Side-chain replacements in a minibinder against a Maricaulis acetyltransferase

The target is an acetyltransferase (GNAT) domain-containing protein from Maricaulis. Its site combined loops, short helical stretches and neighbouring strands, and the binder was a helical protein of 93 residues.

Target sequence: MPPEMLSGEGGAIRLCEHLEPRAPTHVPTLRYAIEAAGQTVGEVRVRLGDSDDLKRHFGQIGYEVYPAYRGRGHASLACQLALTVMRDLGYGEAWITCNPENLASRRVCDKAGAELVEIIDIPVEHVMYEHGIRQKCRYRIVL

Starting binder: QRSRRVRRRVLRRIQRILARLIRGLPPNRQLRRVLTLIEQFFLFYFEDRTNPDYEFFVEVYEELEDIMEHADPREQYRRVVRVRRKVLARLRQ

Here is the predicted structure of the unmutated complex.
Amino acid sequence: MPPEMLSGEGGAIRLCEHLEPRAPTHVPTLRYAIEAAGQTVGEVRVRLGDSDDLKRHFGQIGYEVYPAYRGRGHASLACQLALTVMRDLGYGEAWITCNPENLASRRVCDKAGAELVEIIDIPVEHVMYEHGIRQKCRYRIVL
Amino acid sequence: QRSRRVRRRVLRRIQRILARLIRGLPPNRQLRRVLTLIEQFFLFYFEDRTNPDYEFFVEVYEELEDIMEHADPREQYRRVVRVRRKVLARLRQ
């Protein structure tokens, strides 16, 4: 069972929802609130599974810190705690994707010890392309 | 807003792919393309299940999946025509 709460230096993640797989969403997802100093400052998601679309486009870990709280290390802590969740669930590796211009997310990956494997183009037929995303960095972390 | 614009584009693409199947192009390849598009759309937008299109896309997905897995070619044609009409009607809303 996934942990309800994990704490680190300066913050925590708290499980808000366990999205079960059902068509068309076949990807079980753990949604955690990022908490610091008694405030919710963002969200981190752990997308369970190992499909090509997860590893290449969406990533197994996704996070967002609310604008007012950015630049304070919250995403880095949340990412590290989410990696602990994945390790406890038996994963041998994790894949994180981000837009190449998202320097903050790339630093988070670097701090976590992730390897930049490649930068790929989003296929024109993919929903991300319709949204306006053109490329993704693919980062891999050995757990 | 951008999600509504992307939603409309996805629906238009779905009905165009279904139209290719109706004209006799390889059905399993076309059906798989539609299922993949809906899966991607859901993973990107519908983790928030309050979206009003949620149940509509679930119905389309499940019907097309069943068609791909179980229907013979004549049944595929008739059921795909019905699904496409539903998508076209939704686009008018």

The binder's first helix lay against target Glu125, Glu130 and His131, its second reached from Pro24 to Phe58 and Val127, and its third covered the loop from Arg22 to His26. All structures and effects below came from prediction, and none was confirmed by experiment.

The first mutant combined V6F, E39N and L43I. Binder Val6 had touched target Glu130, Glu39 had grazed Pro24 and His26, and Leu43 had rested on Val27 and Phe58. Computed binding went up sharply, making this the current lead. Phe6 spread across target Val127, Glu130 and His131, Asn39 hydrogen-bonded to the Pro24 backbone, and Ile43 kept the leucine's partners. Binder Gln40 also gained target Asp53 and Phe58. The broader ring and the new hydrogen bonds probably helped, though no replacement was tested alone.

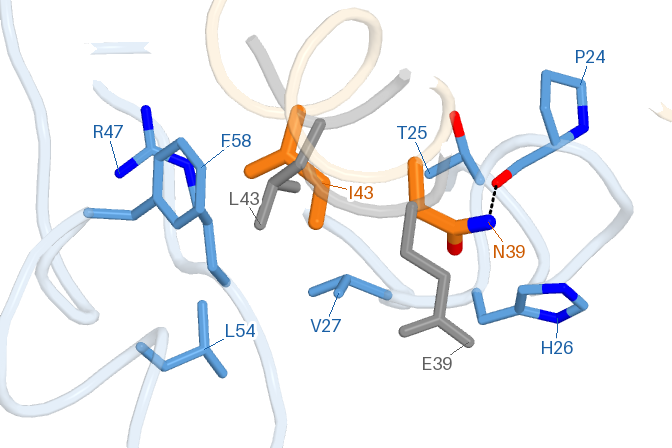
L43I and E39N near target Pro24, Val27 and Phe58, with old side chains gray, new ones orange and target residues blue. Here and below, any dashes link polar atoms that lie close in one sampled model; the text counts only contacts that most of the models share.

R49D, V58L and Y61S came next. Binder Arg49 had no steady partner, Val58 lay on target Pro24, and Tyr61 covered Ala23 and Pro24 while hydrogen-bonding to His26. The mutant was far inferior by the score. Asp49 found no partner, Leu58 shifted to target Arg22 and Ala23, and Ser61 bonded to Thr25. Binder Asn39 and Phe42 also lost Pro24, suggesting a poorer fit around that proline.

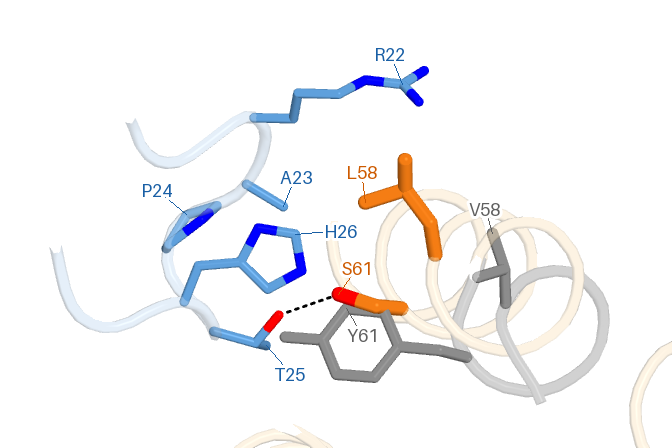
Y61S and V58L beside the target loop from Arg22 to His26.

N39Q, F42E and F44Y changed the second helix. Binder Asn39 had bonded to the backbone of target Pro24, Phe42 had lain on that proline, and Phe44 had nestled among Phe58, Met128, His131 and Ile133. The set was predicted to be strongly deleterious. Gln39 and Glu42 moved to target Thr25, with Glu42 also bonding to the His26 backbone, and Tyr44 lost Ile133. Polar contacts apparently made a poor substitute for nonpolar cover on Pro24.

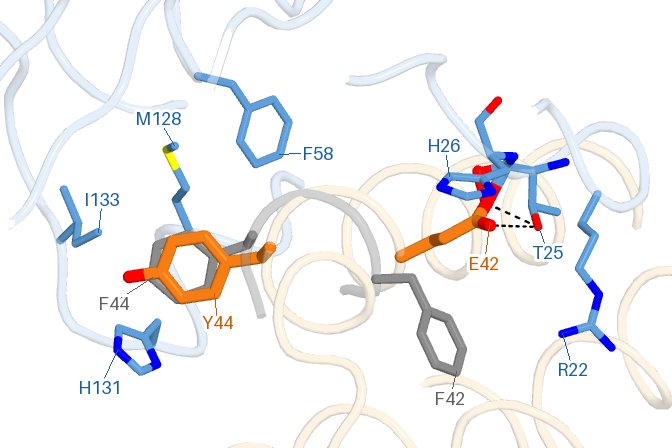
F44Y and F42E with target Thr25, His26, Phe58, Met128, His131 and Ile133.

Another mutant carried Q40L, F44N and F46H. Binder Gln40 had hydrogen-bonded to target Asp53, His126 and the Val127 backbone, Phe44 had occupied its largely hydrophobic pocket, and Phe46 had leaned on Arg45. Computed binding fell steeply, and no reliable bound arrangement emerged. Leucine cannot make the amide's hydrogen bonds and asparagine is small and polar for that pocket, so either loss may have mattered.

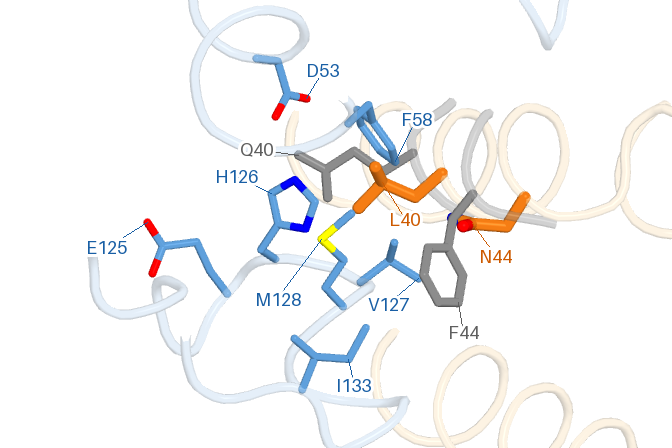
Q40L and F44N overlaid on the earlier design's pose, near target Asp53, Phe58, His126 and Val127.

R49P and Y61H replaced the binder's unpartnered loop arginine and the tyrosine covering target Ala23, Pro24 and His26. By the score, this pair was much inferior. Pro49 made no lasting contact, His61 bonded to target Thr25, and binder Asn39, Phe42 and Val58 all lost Pro24. The shorter ring may have let the target loop slip, or proline may have strained the binder's own loop.

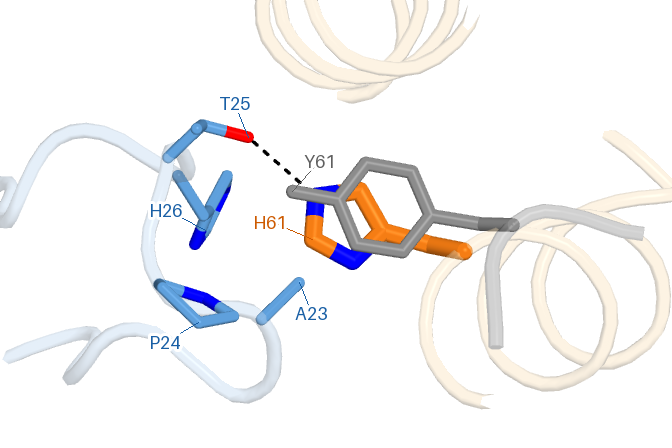
Y61H beside target Ala23, Pro24, Thr25 and His26.

F6L and F42S removed the binder rings lying on target Val127, Glu130 and His131 and on Pro24, respectively. Computed binding went down. Leu6 kept the same partners, and Ser42 hydrogen-bonded to target Thr25 and the Pro24 backbone, but binder Gln40 lost Asp53, Phe58 and its bond to His126. The smaller side chains probably buried less surface.

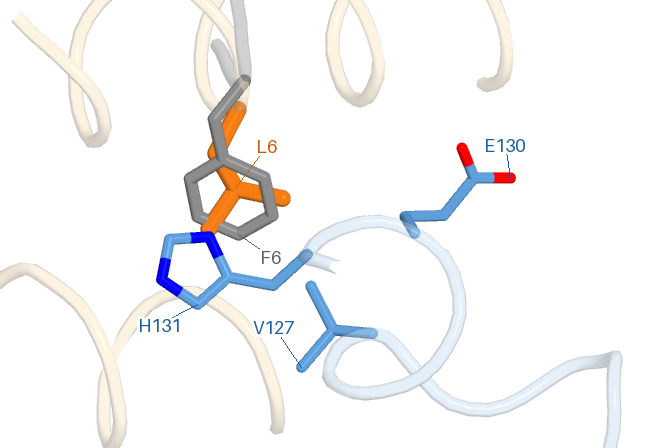
F6L against target Val127, Glu130 and His131.

F6M, F44N and E47L were then tried together. Binder Phe6 had covered target Val127, Glu130 and His131, Phe44 had filled its pocket, and Glu47 had touched Leu19. The prediction was strongly deleterious, with no dependable placement of the binder. Asn44 again seemed a likely cause, although the other replacements could have contributed.

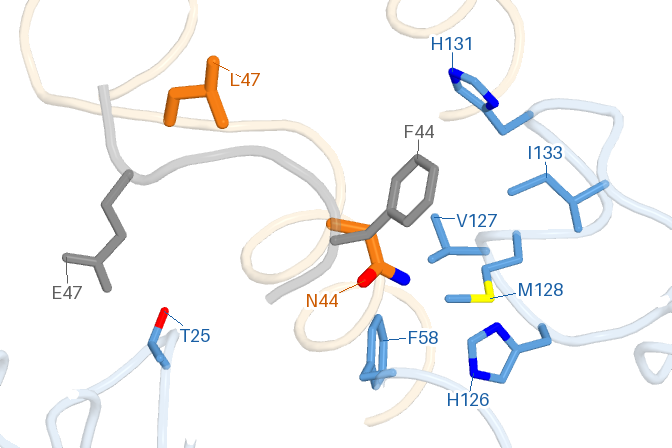
F44N and E47L superimposed on the earlier design's pose, with target Thr25, Phe58, Met128 and His131.

In F6S, R9K and F44Q, the same two binder phenylalanines changed along with Arg9, which had bonded to the backbone of target Glu130. Computed binding dropped greatly and the complex became uncertain. Lysine preserved the charge, but serine and glutamine presumably could not supply the nonpolar surface of the rings.

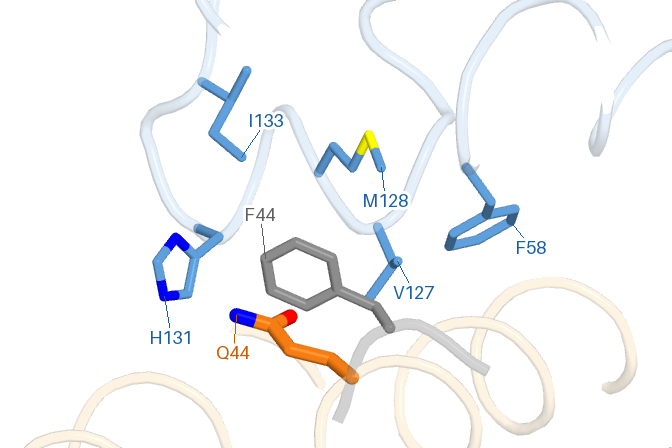
F44Q set on the earlier design's pose, among target Phe58, Val127, Met128, His131 and Ile133.

R13Y and F44S paired a change at binder Arg13, which only brushed target Glu125 and Glu130, with one at the pocket phenylalanine. This mutant proved far inferior by the score and had no trustworthy pose. Since Arg13 had contributed little contact, a pocket left empty by serine was the likelier explanation.

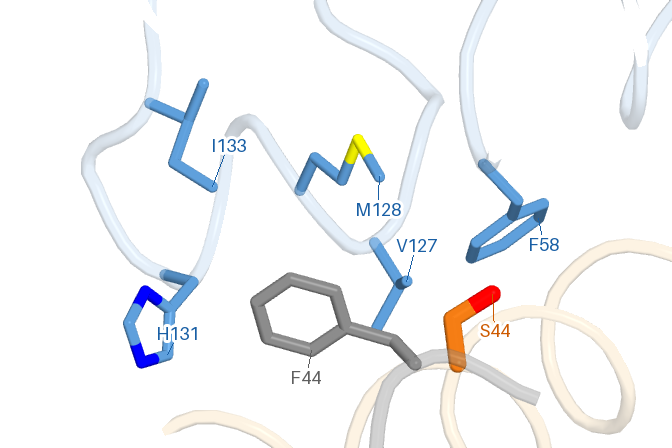
F44S overlaid on the earlier design's pose, facing target Phe58, Met128, His131 and Ile133.

V10K and Y61L followed. Binder Val10 had scarcely reached target Val127, whereas Tyr61 had engaged Ala23, Pro24 and His26. The pair was predicted to be highly deleterious, and the binder's position was unresolved. Leucine lacked both the ring and the hydroxyl of tyrosine, and lysine may have brought charge too close to a nonpolar patch.

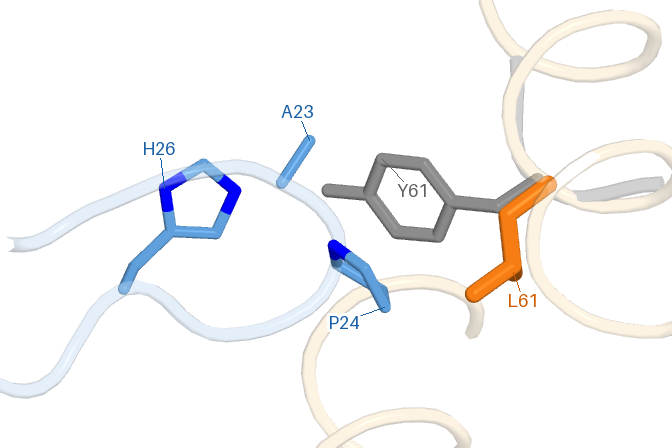
Y61L placed on the earlier design's pose, beside target Ala23, Pro24 and His26.

F41Y and E47G altered binder Phe41, which rested on target Val127, and Glu47, which touched Leu19. The mutant was superior by the score and became the current lead. Tyr41 stayed on Val127, while Gly47 only skimmed Leu19 and Thr25. Binder Phe42 gained target Thr25, and Phe46 gained Thr29. Glycine may have let the binder loop settle closer, but its effect was not separated from the tyrosine's.

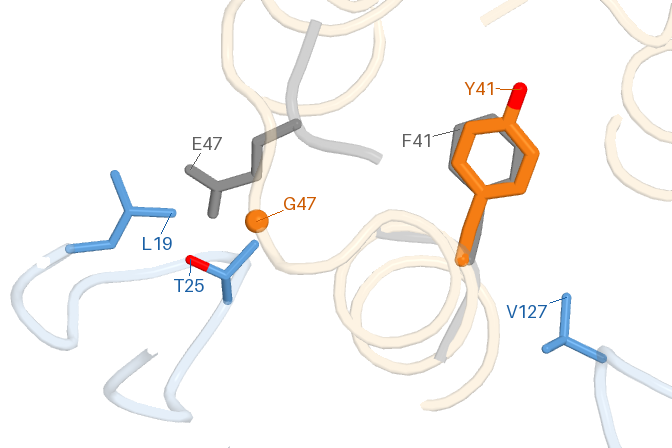
E47G and F41Y with target Leu19, Thr25 and Val127.

E55Q, E59D and E65W changed third-helix glutamates of the binder that had no steady target contact. Computed binding went down substantially. The new residues made no lasting contact either, so the contacts did not explain the loss. An effect on the binder's own helix or charge was possible.

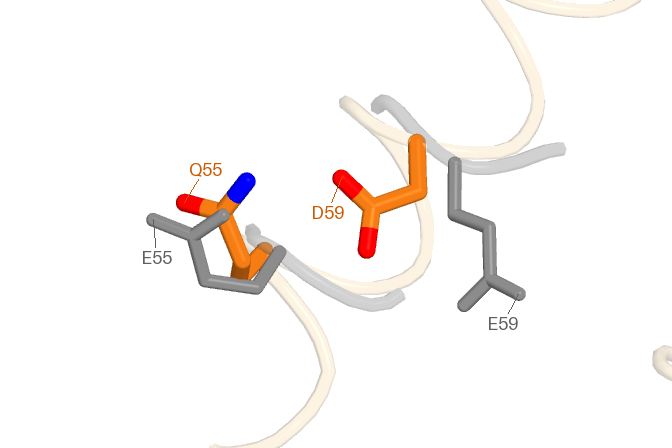
E55Q and E59D, with no target residue close enough to be drawn.

N39V, Q40T and F42I returned to the second helix. Binder Asn39 had bonded to the backbone of target Pro24, Gln40 to Asp53, His126 and Val127, and Phe42 had covered Pro24 and Thr25. The result was strongly deleterious in the prediction, which gave no convincing complex. Both amides were gone, and the new side chains, all branched at the beta carbon, may also have weakened the helix.

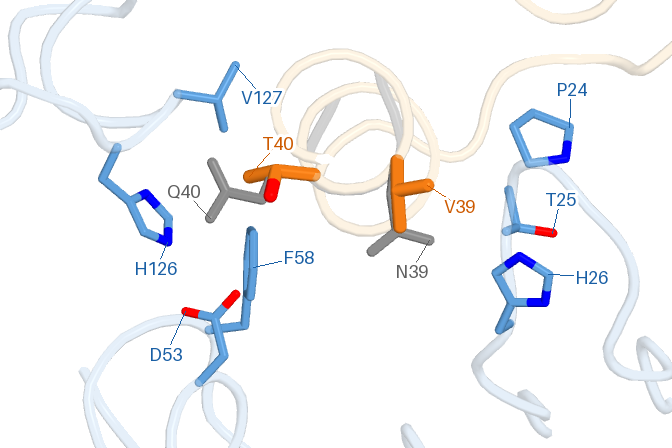
Q40T and N39V superimposed on the earlier design's pose, near target Pro24, Asp53, His126 and Val127.

R13V was combined with F46G. In the current lead, binder Arg13 formed a salt bridge with target Glu130 and bonded to the Val124 backbone, while Phe46 lay across Thr29, Arg45 and Arg47. Computed binding declined. Val13 merely touched Glu130, and Gly46 hardly reached Leu19 and Arg45. Losing either the charge pair or the ring's packing could have been responsible.

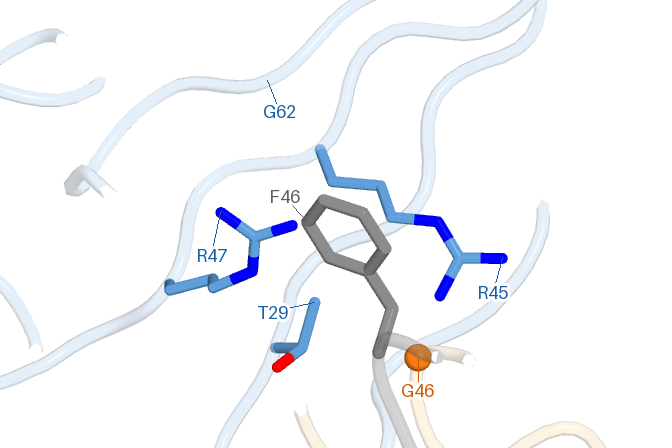
F46G near target Thr29, Arg45, Arg47 and Gly62.

R13V was also paired with Y61H, replacing that same binder arginine and the tyrosine on target Ala23, Pro24 and His26. This mutant was inferior by the score. Val13 again only touched target Glu130, His61 kept just Pro24, and binder Asn39 lost its backbone bond. The shared R13V might have explained both declines, but histidine also covered the loop less fully.

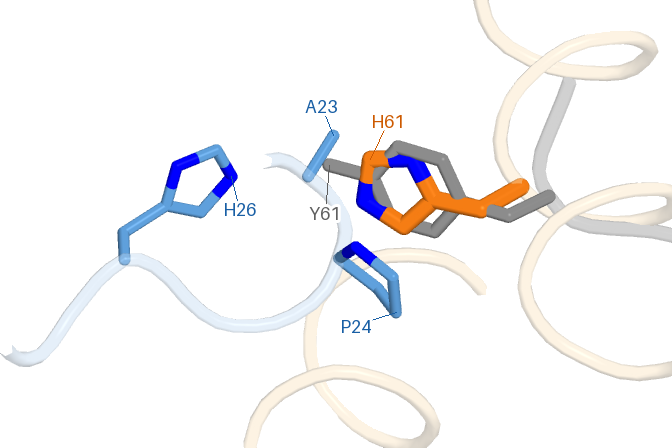
Y61H next to target Ala23, Pro24 and His26.

R5I, F6M and F44K changed binder Arg5, which had no steady partner, Phe6 on target Val127, Glu130 and His131, and Phe44 in its pocket. Computed binding went far down, leaving no credible pose. Burying a lysine charge beside target Phe58, Met128 and Ile133 was probably costly.

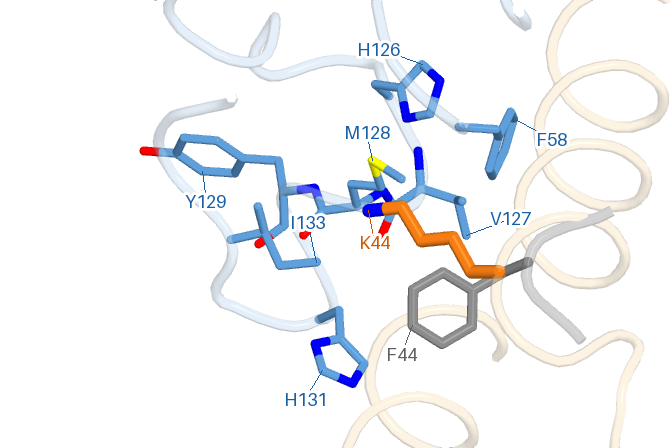
F44K overlaid on the earlier design's pose, among target Phe58, Met128, His131 and Ile133.

The best design overall carried V6F, E39N, F41Y, L43I and E47G. It was far superior to the start by the score, with a confidently predicted interface.

Final binder: QRSRRFRRRVLRRIQRILARLIRGLPPNRQLRRVLTLINQYFIFYFGDRTNPDYEFFVEVYEELEDIMEHADPREQYRRVVRVRRKVLARLRQ

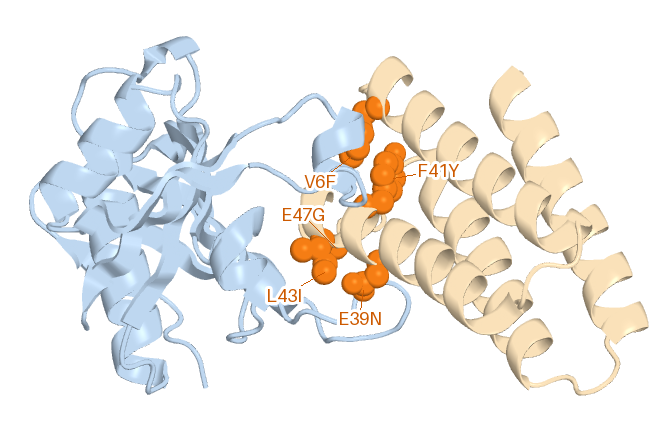
The whole final complex, with the target pale blue, the binder pale orange and side chains that differ from the start as orange spheres.

The predictions favored phenylalanine at binder position 44, in the pocket of target Phe58, Met128, His131 and Ile133. Every mutant that changed it fared far worse, though each also carried other replacements. Around target Pro24, they favored binder Phe42, Val58 and Tyr61, with Asn39 bonding to the backbone. Near target Val127 they favored binder Phe6 and Tyr41, with the Gln40 amide linking Asp53, His126 and Val127. The preferred design also placed binder Ile43 on target Val27 and Phe58, Arg13 against Glu130, and Phe46 over Thr29, Arg45 and Arg47, followed by a flexible Gly47.

The predictions argued against small, polar or charged residues in the pocket, against trading cover on target Pro24 for hydrogen bonds to Thr25, and against removing the amides at binder positions 39 and 40. They also cautioned against assuming that residues without target contacts could be changed freely.